# A nanobody against a Desulfovibrionaceae phosphotransferase

The target was a phosphotransferase from Desulfovibrionaceae.

Target sequence: MSKDNMKKSRFVIDESLRGLIPYFVVHQFDELEIMEKSLKDGNLEEVSRLGHSLKGAAANFCLDPLSKLGVAIQDVSKLGMTDALGSLVAKYRDYLEELKKMQD

Starting nanobody, numbered sequentially along its chain: EVQLVESGGGLVQPGRSLTLSCAASGFTLSDFINGWYRQAPGKQRELVAAIYGEKTGYADSVKGRFTISRDNAKNSIYLQMNSLRPEDTALYYCAAYDPDSDEFPTYWGQGTQVTVSS

Predicted complex (target, then binder):
Amino acid sequence: MSKDNMKKSRFVIDESLRGLIPYFVVHQFDELEIMEKSLKDGNLEEVSRLGHSLKGAAANFCLDPLSKLGVAIQDVSKLGMTDALGSLVAKYRDYLEELKKMQD
Amino acid sequence: EVQLVESGGGLVQPGRSLTLSCAASGFTLSDFINGWYRQAPGKQRELVAAIYGEKTGYADSVKGRFTISRDNAKNSIYLQMNSLRPEDTALYYCAAYDPDSDEFPTYWGQGTQVTVSS
């Protein structure tokens, strides 16, 4: 009856890590802002480095969709595909907004 | 149903050329980021060429030798591989990324084998 059953999210939060998710999210928004600036500046080497860092950090938090996005950002940036990166970076923001909402 | 079907692989001598084809059905390729991945024995899968809109990109290992193109009328992408080396030996996959999907890439073909040997 209720539509308030747990909303299907792409993320499954490990309970042992739940208390750390707010700090992770704040840190990742800082990294996202650096990535957005780097993309605007055409510094794709830095975007690739940040994608690699995202992959590892998200994997450590068992946030598989976010880790996979880090891989995609790294792969696409290595090819110099600036326009394609725009859609992936927008998705990075969407994922972090979703995680932020799940803290409530 | 969505399908990506690769063709054009085979055995070739070093220094020769080969063209891979990938036909898509069930979706419009030009709306997506499209690419070619390859996986050599014992190695991780590697994105070697991509196309999005009118823009293309290449891995350093294939730059200047490989060319990706798209034919919107045939809903197909191609990989022209020139000056082939033994290191290019791999299973080559066509892939598409839907920006609305959580999977990267979203769709895969089954692969076509390219073997470069003396």

Every structure and every effect on binding described here was computed, and none was measured.

## CDR3 near target Arg10, and CDR2 near target Met81

The first mutant put lysine in place of Asp102, in the binder's CDR3, and predicted binding was essentially unchanged. The aspartate had formed a salt bridge with target Arg10. Lysine gave that up, but still lay against the arginine and made a backbone hydrogen bond to it. New contacts elsewhere, including a hydrogen bond from binder Tyr37 to target Asp75, may have offset the charge reversal. The starting design remained the incumbent, the one on which the next mutant was built.

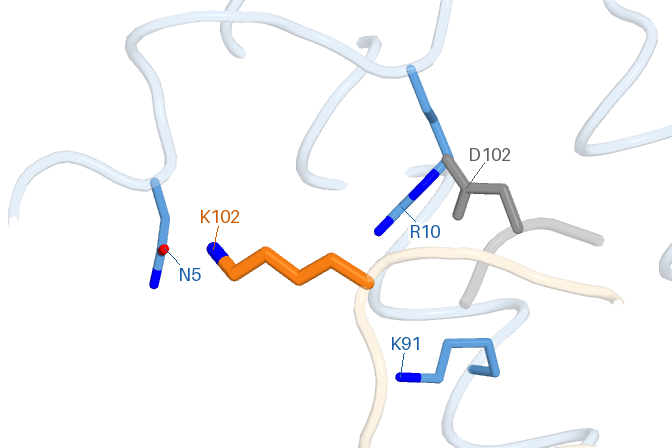
Lysine (orange) in place of Asp102 (gray), with target Asn5, Arg10 and Lys91 in blue and the old binder laid onto the new pose. In every panel, a dashed line is a polar contact in that particular model; only those that persist from model to model count as bonds in the text.

Methionines in place of Ala50 and Ile51 in CDR2, together with glutamine in place of Asp102, gave a large predicted loss. Ala50 had rested on target Met81 alone, whereas the methionine also reached Asp75, Val76 and Leu79. Binder position 51 only grazed Met81 either way, and Gln102 traded the salt bridge to target Arg10 for a backbone hydrogen bond. More contact need not mean a better fit: Met50 may have crowded a tight space, although its effect was not isolated.

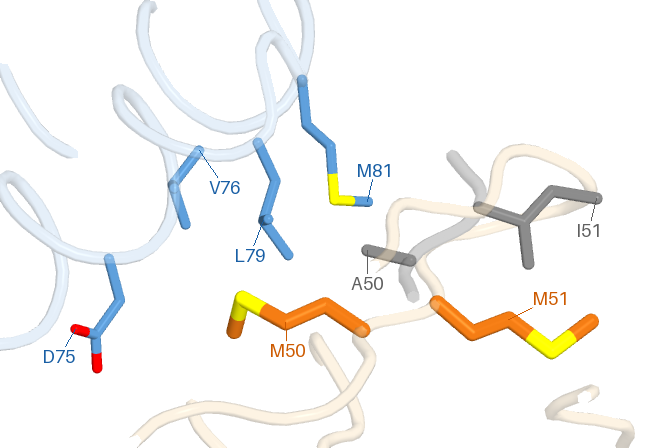
Methionines in place of Ala50 and Ile51, with target Asp75, Val76, Leu79 and Met81.

With phenylalanine in place of Thr56, also in CDR2, the prediction held level. Both side chains merely brushed target Met81, so the added ring apparently found little surface to bury itself against. The starting design stayed on.

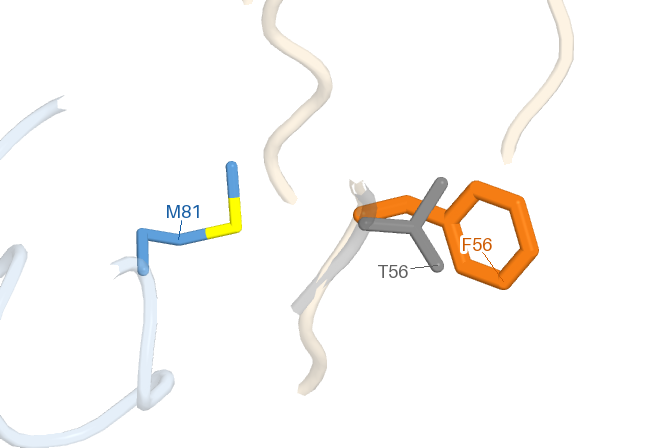
Phenylalanine in place of Thr56, with target Met81.

Next came leucine in place of Phe32, valine in place of Pro99 and lysine in place of Asp102, and together they were predicted to improve binding. Position 32, in CDR1, had no lasting contact with the target before or after. In CDR3, Val99 kept the proline's backbone hydrogen bond to target Lys91 and added packing against Ser87 and Leu88, while Lys102 again exchanged the salt bridge to target Arg10 for a backbone hydrogen bond.

Around them, binder Ile33 reached target Leu88 as binder Tyr97 left it, and the binder's Tyr37 and Tyr52 gained hydrogen bonds to target Asp75 and Ser87, respectively. A branched, nonpolar valine against a leucine is an appealing explanation, especially since Lys102 alone had been neutral, but the credit belonged to the combination. This mutant became the incumbent, and all three substitutions were carried forward.

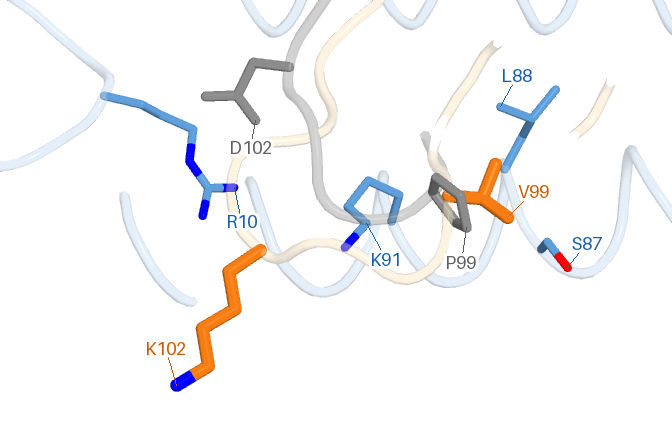
Lysine in place of Asp102 and valine in place of Pro99, with target Arg10, Ser87, Leu88 and Lys91 and the old binder laid onto the new pose.

## Binder Tyr52 and the surrounding loops

A mutant with phenylalanine in place of Tyr52, arginine in place of Tyr58 and tyrosine in place of Asp100 showed neither a predicted gain nor a loss. Phe52, in CDR2, still lay against target Asp83 and Ala84, though without a hydroxyl it lost the hydrogen bond to Ser87. The other two positions stayed at the fringe, 58 just within reach of target Leu79 and 100 of target Lys91, which may be why their changes of charge were tolerated.

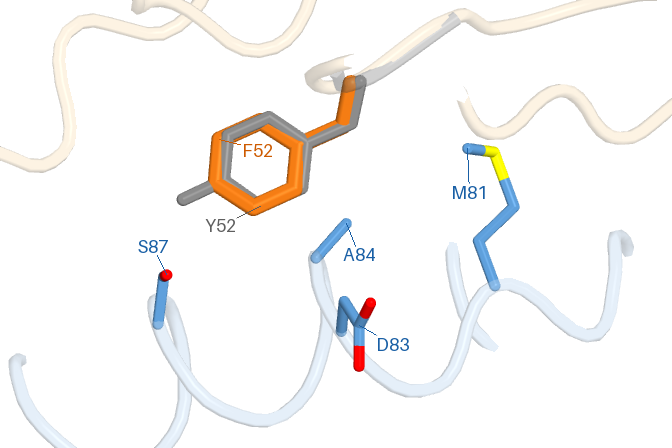
Phenylalanine in place of Tyr52, with target Met81, Asp83, Ala84 and Ser87.

Aspartate in place of Glu54 made no appreciable difference to predicted binding. This CDR2 substitution shortened the side chain and kept its charge, and neither version engaged the target consistently.

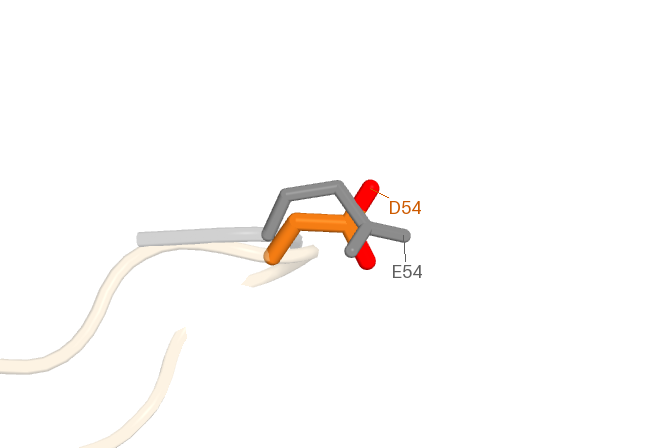
Aspartate in place of Glu54, with no target residue near enough to be drawn.

Asparagine in place of Tyr52, tyrosine in place of Lys102 and tryptophan in place of Phe104 were together predicted to impair binding. Asn52 held on to target Ala84 but let go of Asp83 and Ser87. Tyr102 replaced the backbone hydrogen bond to target Arg10 with packing against Arg10, Pro65 and Tyr95. Further along CDR3, Phe104 had sat against target Leu69 and Leu88, and the larger tryptophan lay instead on Ala72 and Val76, with a hydrogen bond to Asp75.

Binder Glu103 gained a salt bridge to target Lys68, but the binder's Ile33, Leu47 and Tyr97 each lost nonpolar contact. The new interactions probably did not repay the disturbed packing, and the incumbent stood.

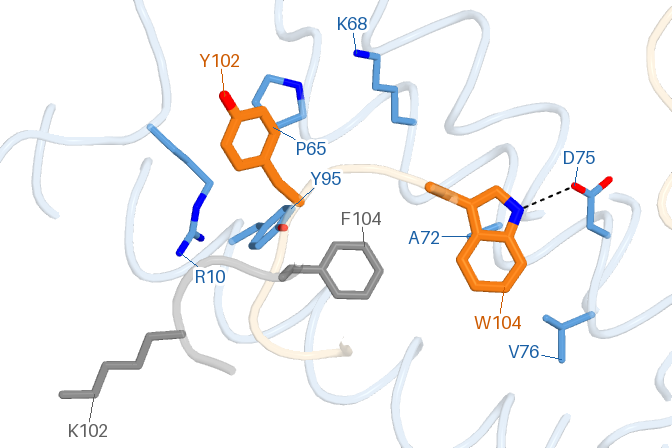
Tryptophan in place of Phe104 and tyrosine in place of Lys102, with target Arg10, Pro65, Lys68, Ala72, Asp75, Val76 and Tyr95 and the old binder laid onto the new pose.

On its own, phenylalanine in place of Tyr52 left predicted binding about where it was. The ring stayed on target Asp83 and Ala84, and the hydrogen bond to Ser87 disappeared. Elsewhere, binder Phe104 picked up target Lys68, and binder Ser101 lost its backbone hydrogen bond to target Lys91. The tyrosine's hydroxyl thus looked dispensable, but removing it offered no advantage, and Tyr52 stayed.

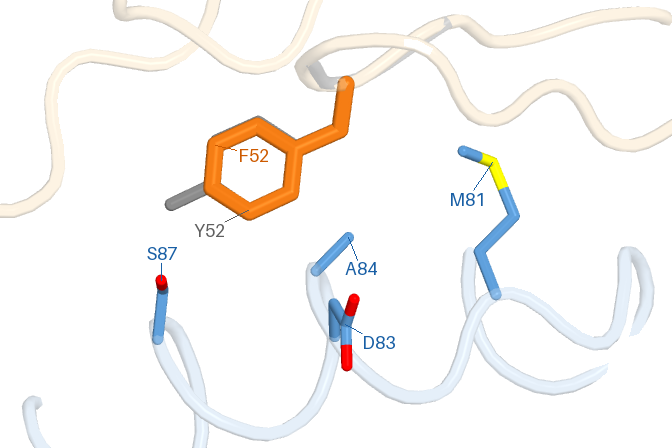
Phenylalanine in place of Tyr52 as a lone substitution, with target Met81, Asp83, Ala84 and Ser87.

Threonine in place of Ser101, in CDR3, was predicted to be neutral. Both residues made a backbone hydrogen bond to target Lys91, an interaction that an extra methyl group on the side chain need not disturb.

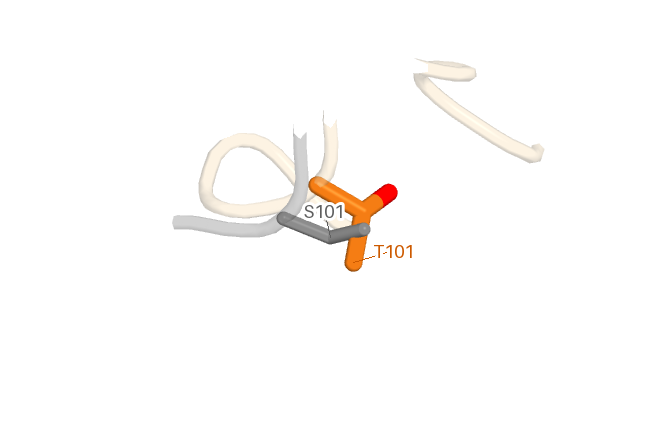
Threonine in place of Ser101, with no target residue close enough to appear.

## The target surface from Val76 to Leu88

Tyrosine in place of Ile33, in CDR1, brought a large predicted loss. The isoleucine had nestled against target Ala84 and Leu88, a nonpolar patch well suited to a compact aliphatic side chain. Tyrosine left both for target Val76. Binder Leu47 lost its own contact with that valine, and binder Tyr52 lost its hydrogen bond to target Ser87, although binder Lys55 gained packing against target Asp83. The long ring seemingly could not occupy the isoleucine's space and unsettled its neighbours.

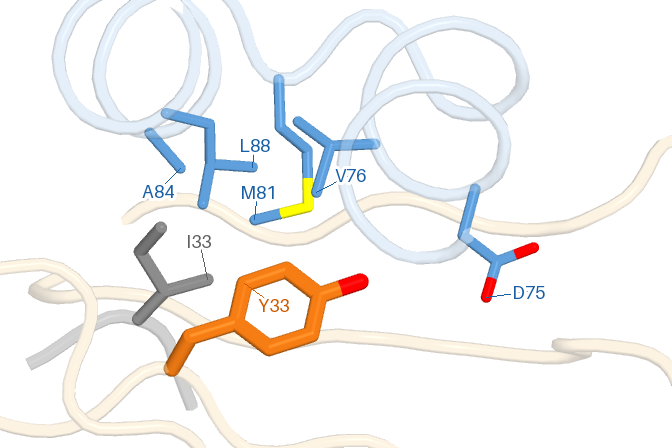
Tyrosine in place of Ile33, with target Asp75, Val76, Met81, Ala84 and Leu88.

Histidine in place of Lys55, in CDR2, was predicted to impair binding. The lysine had only skimmed target Met81 and Asp83, whereas histidine formed a hydrogen bond to Asp83, and binder Lys102 added one to the backbone of target Lys8. These contacts did not explain the loss. One possibility is that a full positive charge near the aspartate was worth more than a bond from a mostly neutral histidine.

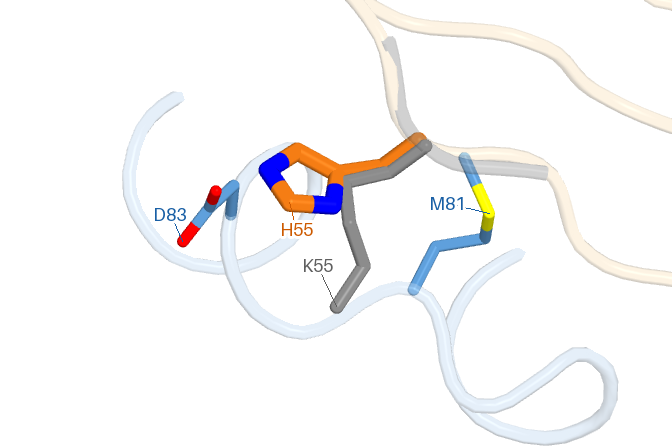
Histidine in place of Lys55, with target Met81 and Asp83.

The mutant carrying valine in place of Ile33, glycine in place of Ala50 and histidine in place of Lys102 suffered a large predicted loss. Val33 no longer reached target Leu88 and scarcely met Ala84, and Gly50 lacked the methyl group that had rested on target Met81. His102 preserved the backbone hydrogen bond to target Arg10. Binder Leu47 also came away from target Val76, and the bond between binder Tyr52 and target Ser87 broke. Trimming two nonpolar side chains at once probably left this region underpacked, though the cost could not be divided among the substitutions.

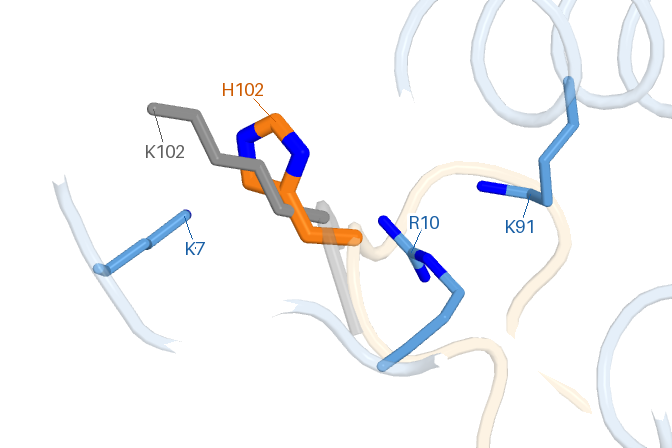
Histidine in place of Lys102, with target Lys7, Arg10 and Lys91.

Leucine in place of Ile51, isoleucine in place of Gly57 and methionine in place of Tyr97 were predicted to impair binding severely. In the incumbent, the two CDR2 residues had made only glancing contact around target Met81, and Tyr97 in CDR3 had leaned on target Ala72. The mutant could not be placed reliably on the target, so there were no new contacts to interpret. Replacing a flexible glycine may have strained CDR2, or the missing aromatic ring may have mattered.

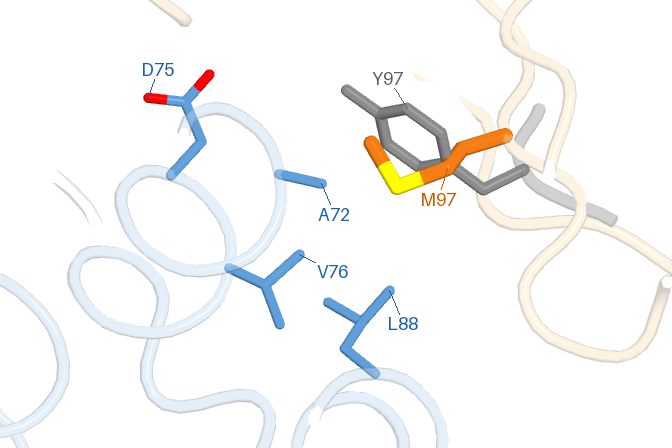
Methionine in place of Tyr97, with target Ala72, Asp75, Val76 and Leu88.

For glutamate in place of Ile33, the predicted loss was large. No trustworthy arrangement of the complex emerged, but the old contacts suggested a reason. Burying a carboxylate means stripping away its water, and target Ala84 and Leu88 offered no charged or polar side chain in return.

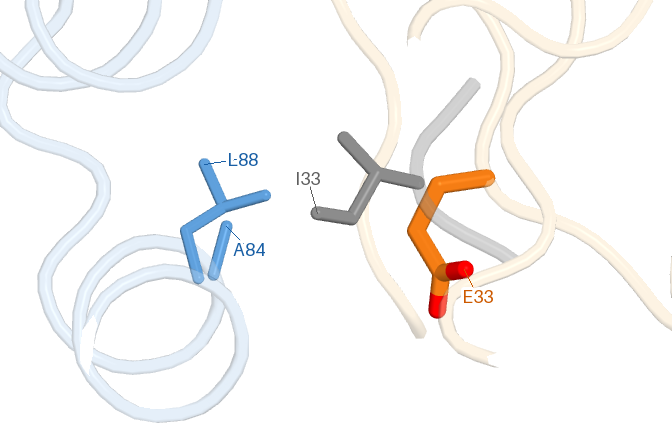
Glutamate in place of Ile33, with target Ala84 and Leu88.

Tryptophan in place of Ala50 was predicted to impair binding greatly. Alanine had fitted against target Met81, and with tryptophan the binder's position became uncertain. The likeliest reading was that the site had no room for so large a ring. None of these mutants displaced the incumbent.

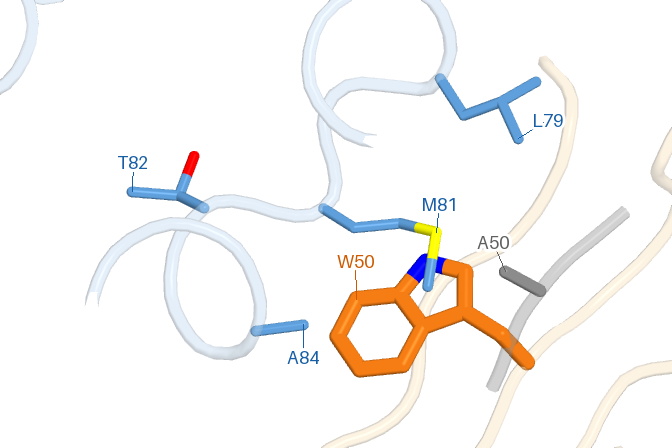
Tryptophan in place of Ala50, with target Leu79, Met81, Thr82 and Ala84.

## Around binder Phe104, and across to CDR2

Serine in place of Pro105, in CDR3, produced a predicted gain. Neither residue kept up any contact with the target, so the effect appeared to be indirect. The neighbouring Phe104 gained packing against target Lys68, and binder Tyr52 settled against target Ser87. Proline restricts the backbone, and releasing that restraint may have let the loop seat itself better. Ser105 was kept, and this mutant became the incumbent.

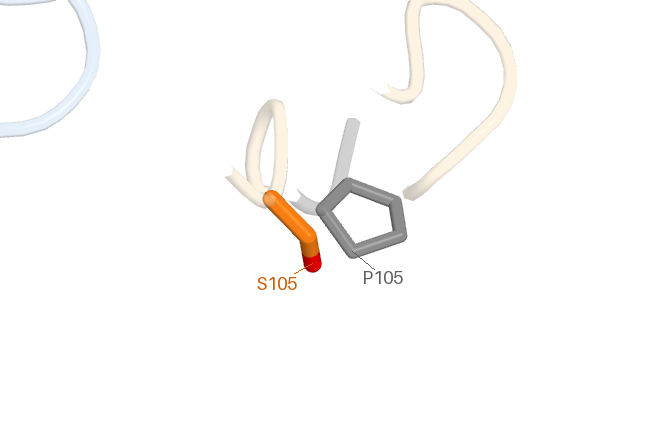
Serine in place of Pro105, with no target residue within drawing distance.

Combining isoleucine in place of Ala50, leucine in place of Tyr52 and glutamine in place of Glu103 led to a large predicted loss. Like the earlier methionine, Ile50 spread beyond target Met81 onto Asp75, Val76 and Leu79. Leu52 surrendered the tyrosine's hold on target Asp83, Ala84 and Ser87, and the binder's Ile33, Leu47 and Tyr97 all lost packing.

In CDR3, Glu103 had hardly reached target Pro65, whereas Gln103 lay against target Arg10 and hydrogen-bonded to its backbone. Binder Asp100 also gained a salt bridge to target Lys91. Once again, extra polar contacts at the edge seemed unable to make up for a disrupted centre.

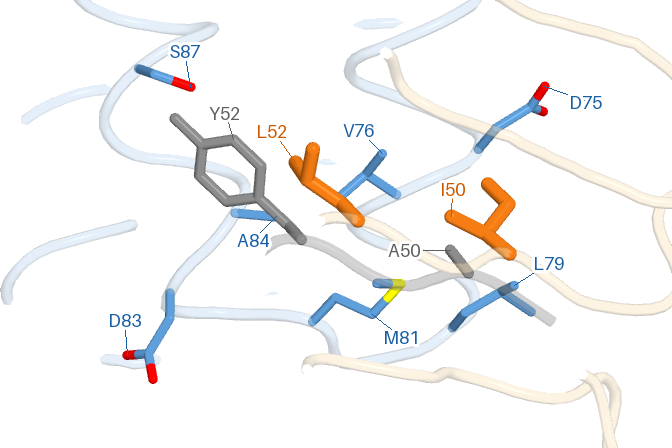
Isoleucine in place of Ala50 and leucine in place of Tyr52, with target Asp75, Val76, Leu79, Met81, Asp83, Ala84 and Ser87.

With leucine in place of Tyr97, glutamine in place of Lys102 and methionine in place of Phe104, all in CDR3, the result was a predicted loss. Leu97 only grazed target Ala72, where the tyrosine had rested. Gln102 kept the backbone hydrogen bond to target Arg10 but not the packing. Phe104 had spanned target Lys68, Leu69, Ala72, Leu88 and Lys91, and methionine retained only Leu69 and Lys91. Broad aromatic rings may have covered this helical surface better than their replacements, though no substitution here was tested alone. The incumbent was retained.

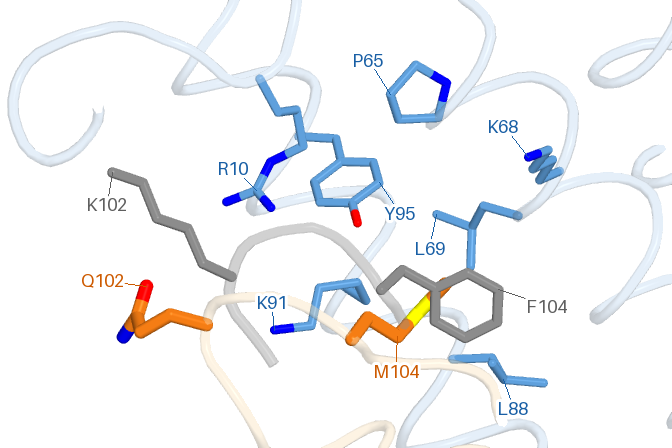
Methionine in place of Phe104 and glutamine in place of Lys102, with target Arg10, Pro65, Lys68, Leu69, Leu88, Lys91 and Tyr95.

## The interface as a whole

The best design carried leucine in place of Phe32, valine in place of Pro99, lysine in place of Asp102 and serine in place of Pro105. It showed a large predicted gain over the starting nanobody, and its interface was modelled with confidence.

Final sequence: EVQLVESGGGLVQPGRSLTLSCAASGFTLSDLINGWYRQAPGKQRELVAAIYGEKTGYADSVKGRFTISRDNAKNSIYLQMNSLRPEDTALYYCAAYDVDSKEFSTYWGQGTQVTVSS

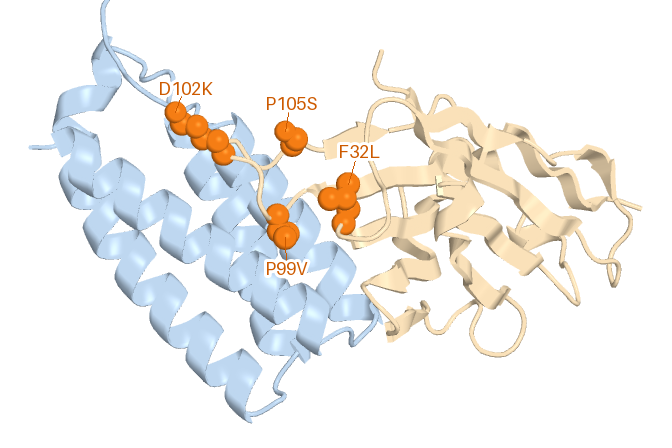
The whole final complex, with the target in pale blue, the binder in pale orange and the side chains that differ from the start as orange spheres.

The predictions favored a closely fitted, largely nonpolar centre. At binder position 33, that meant isoleucine against target Ala84 and Leu88, and at position 50, alanine against target Met81. Tyrosine or glutamate at 33 and tryptophan at 50 each sufficed for a large predicted loss, and every combination that altered either position, toward larger or smaller residues, also fared very poorly. Beside them, framework Leu47 covered target Asp75, Val76 and Leu79, and framework Tyr37 hydrogen-bonded to Asp75, though neither binder residue was varied.

Around that centre, the predictions favored aromatic rings: binder Tyr52 on target Asp83, Ala84 and Ser87, binder Tyr97 on target Ala72, and binder Phe104 across target Leu69, Leu88 and their neighbours. Phenylalanine served about as well at 52. The case against other replacements of these rings, including tryptophan at 104, rested on combined substitutions.

In the loops, the preferred binder had lysine at 55, which finished in a salt bridge with target Asp83, and serine rather than proline at 105. Its Val99, against target Ser87 and Leu88, had arrived as part of a favorable combination. Binder positions 54, 56, 58, 100, 101 and 102 each tolerated a substitution without predicted benefit. What the predictions disfavored was adding bulk or charge to the centre, hollowing it out, or trading its packing for polar contacts at the rim.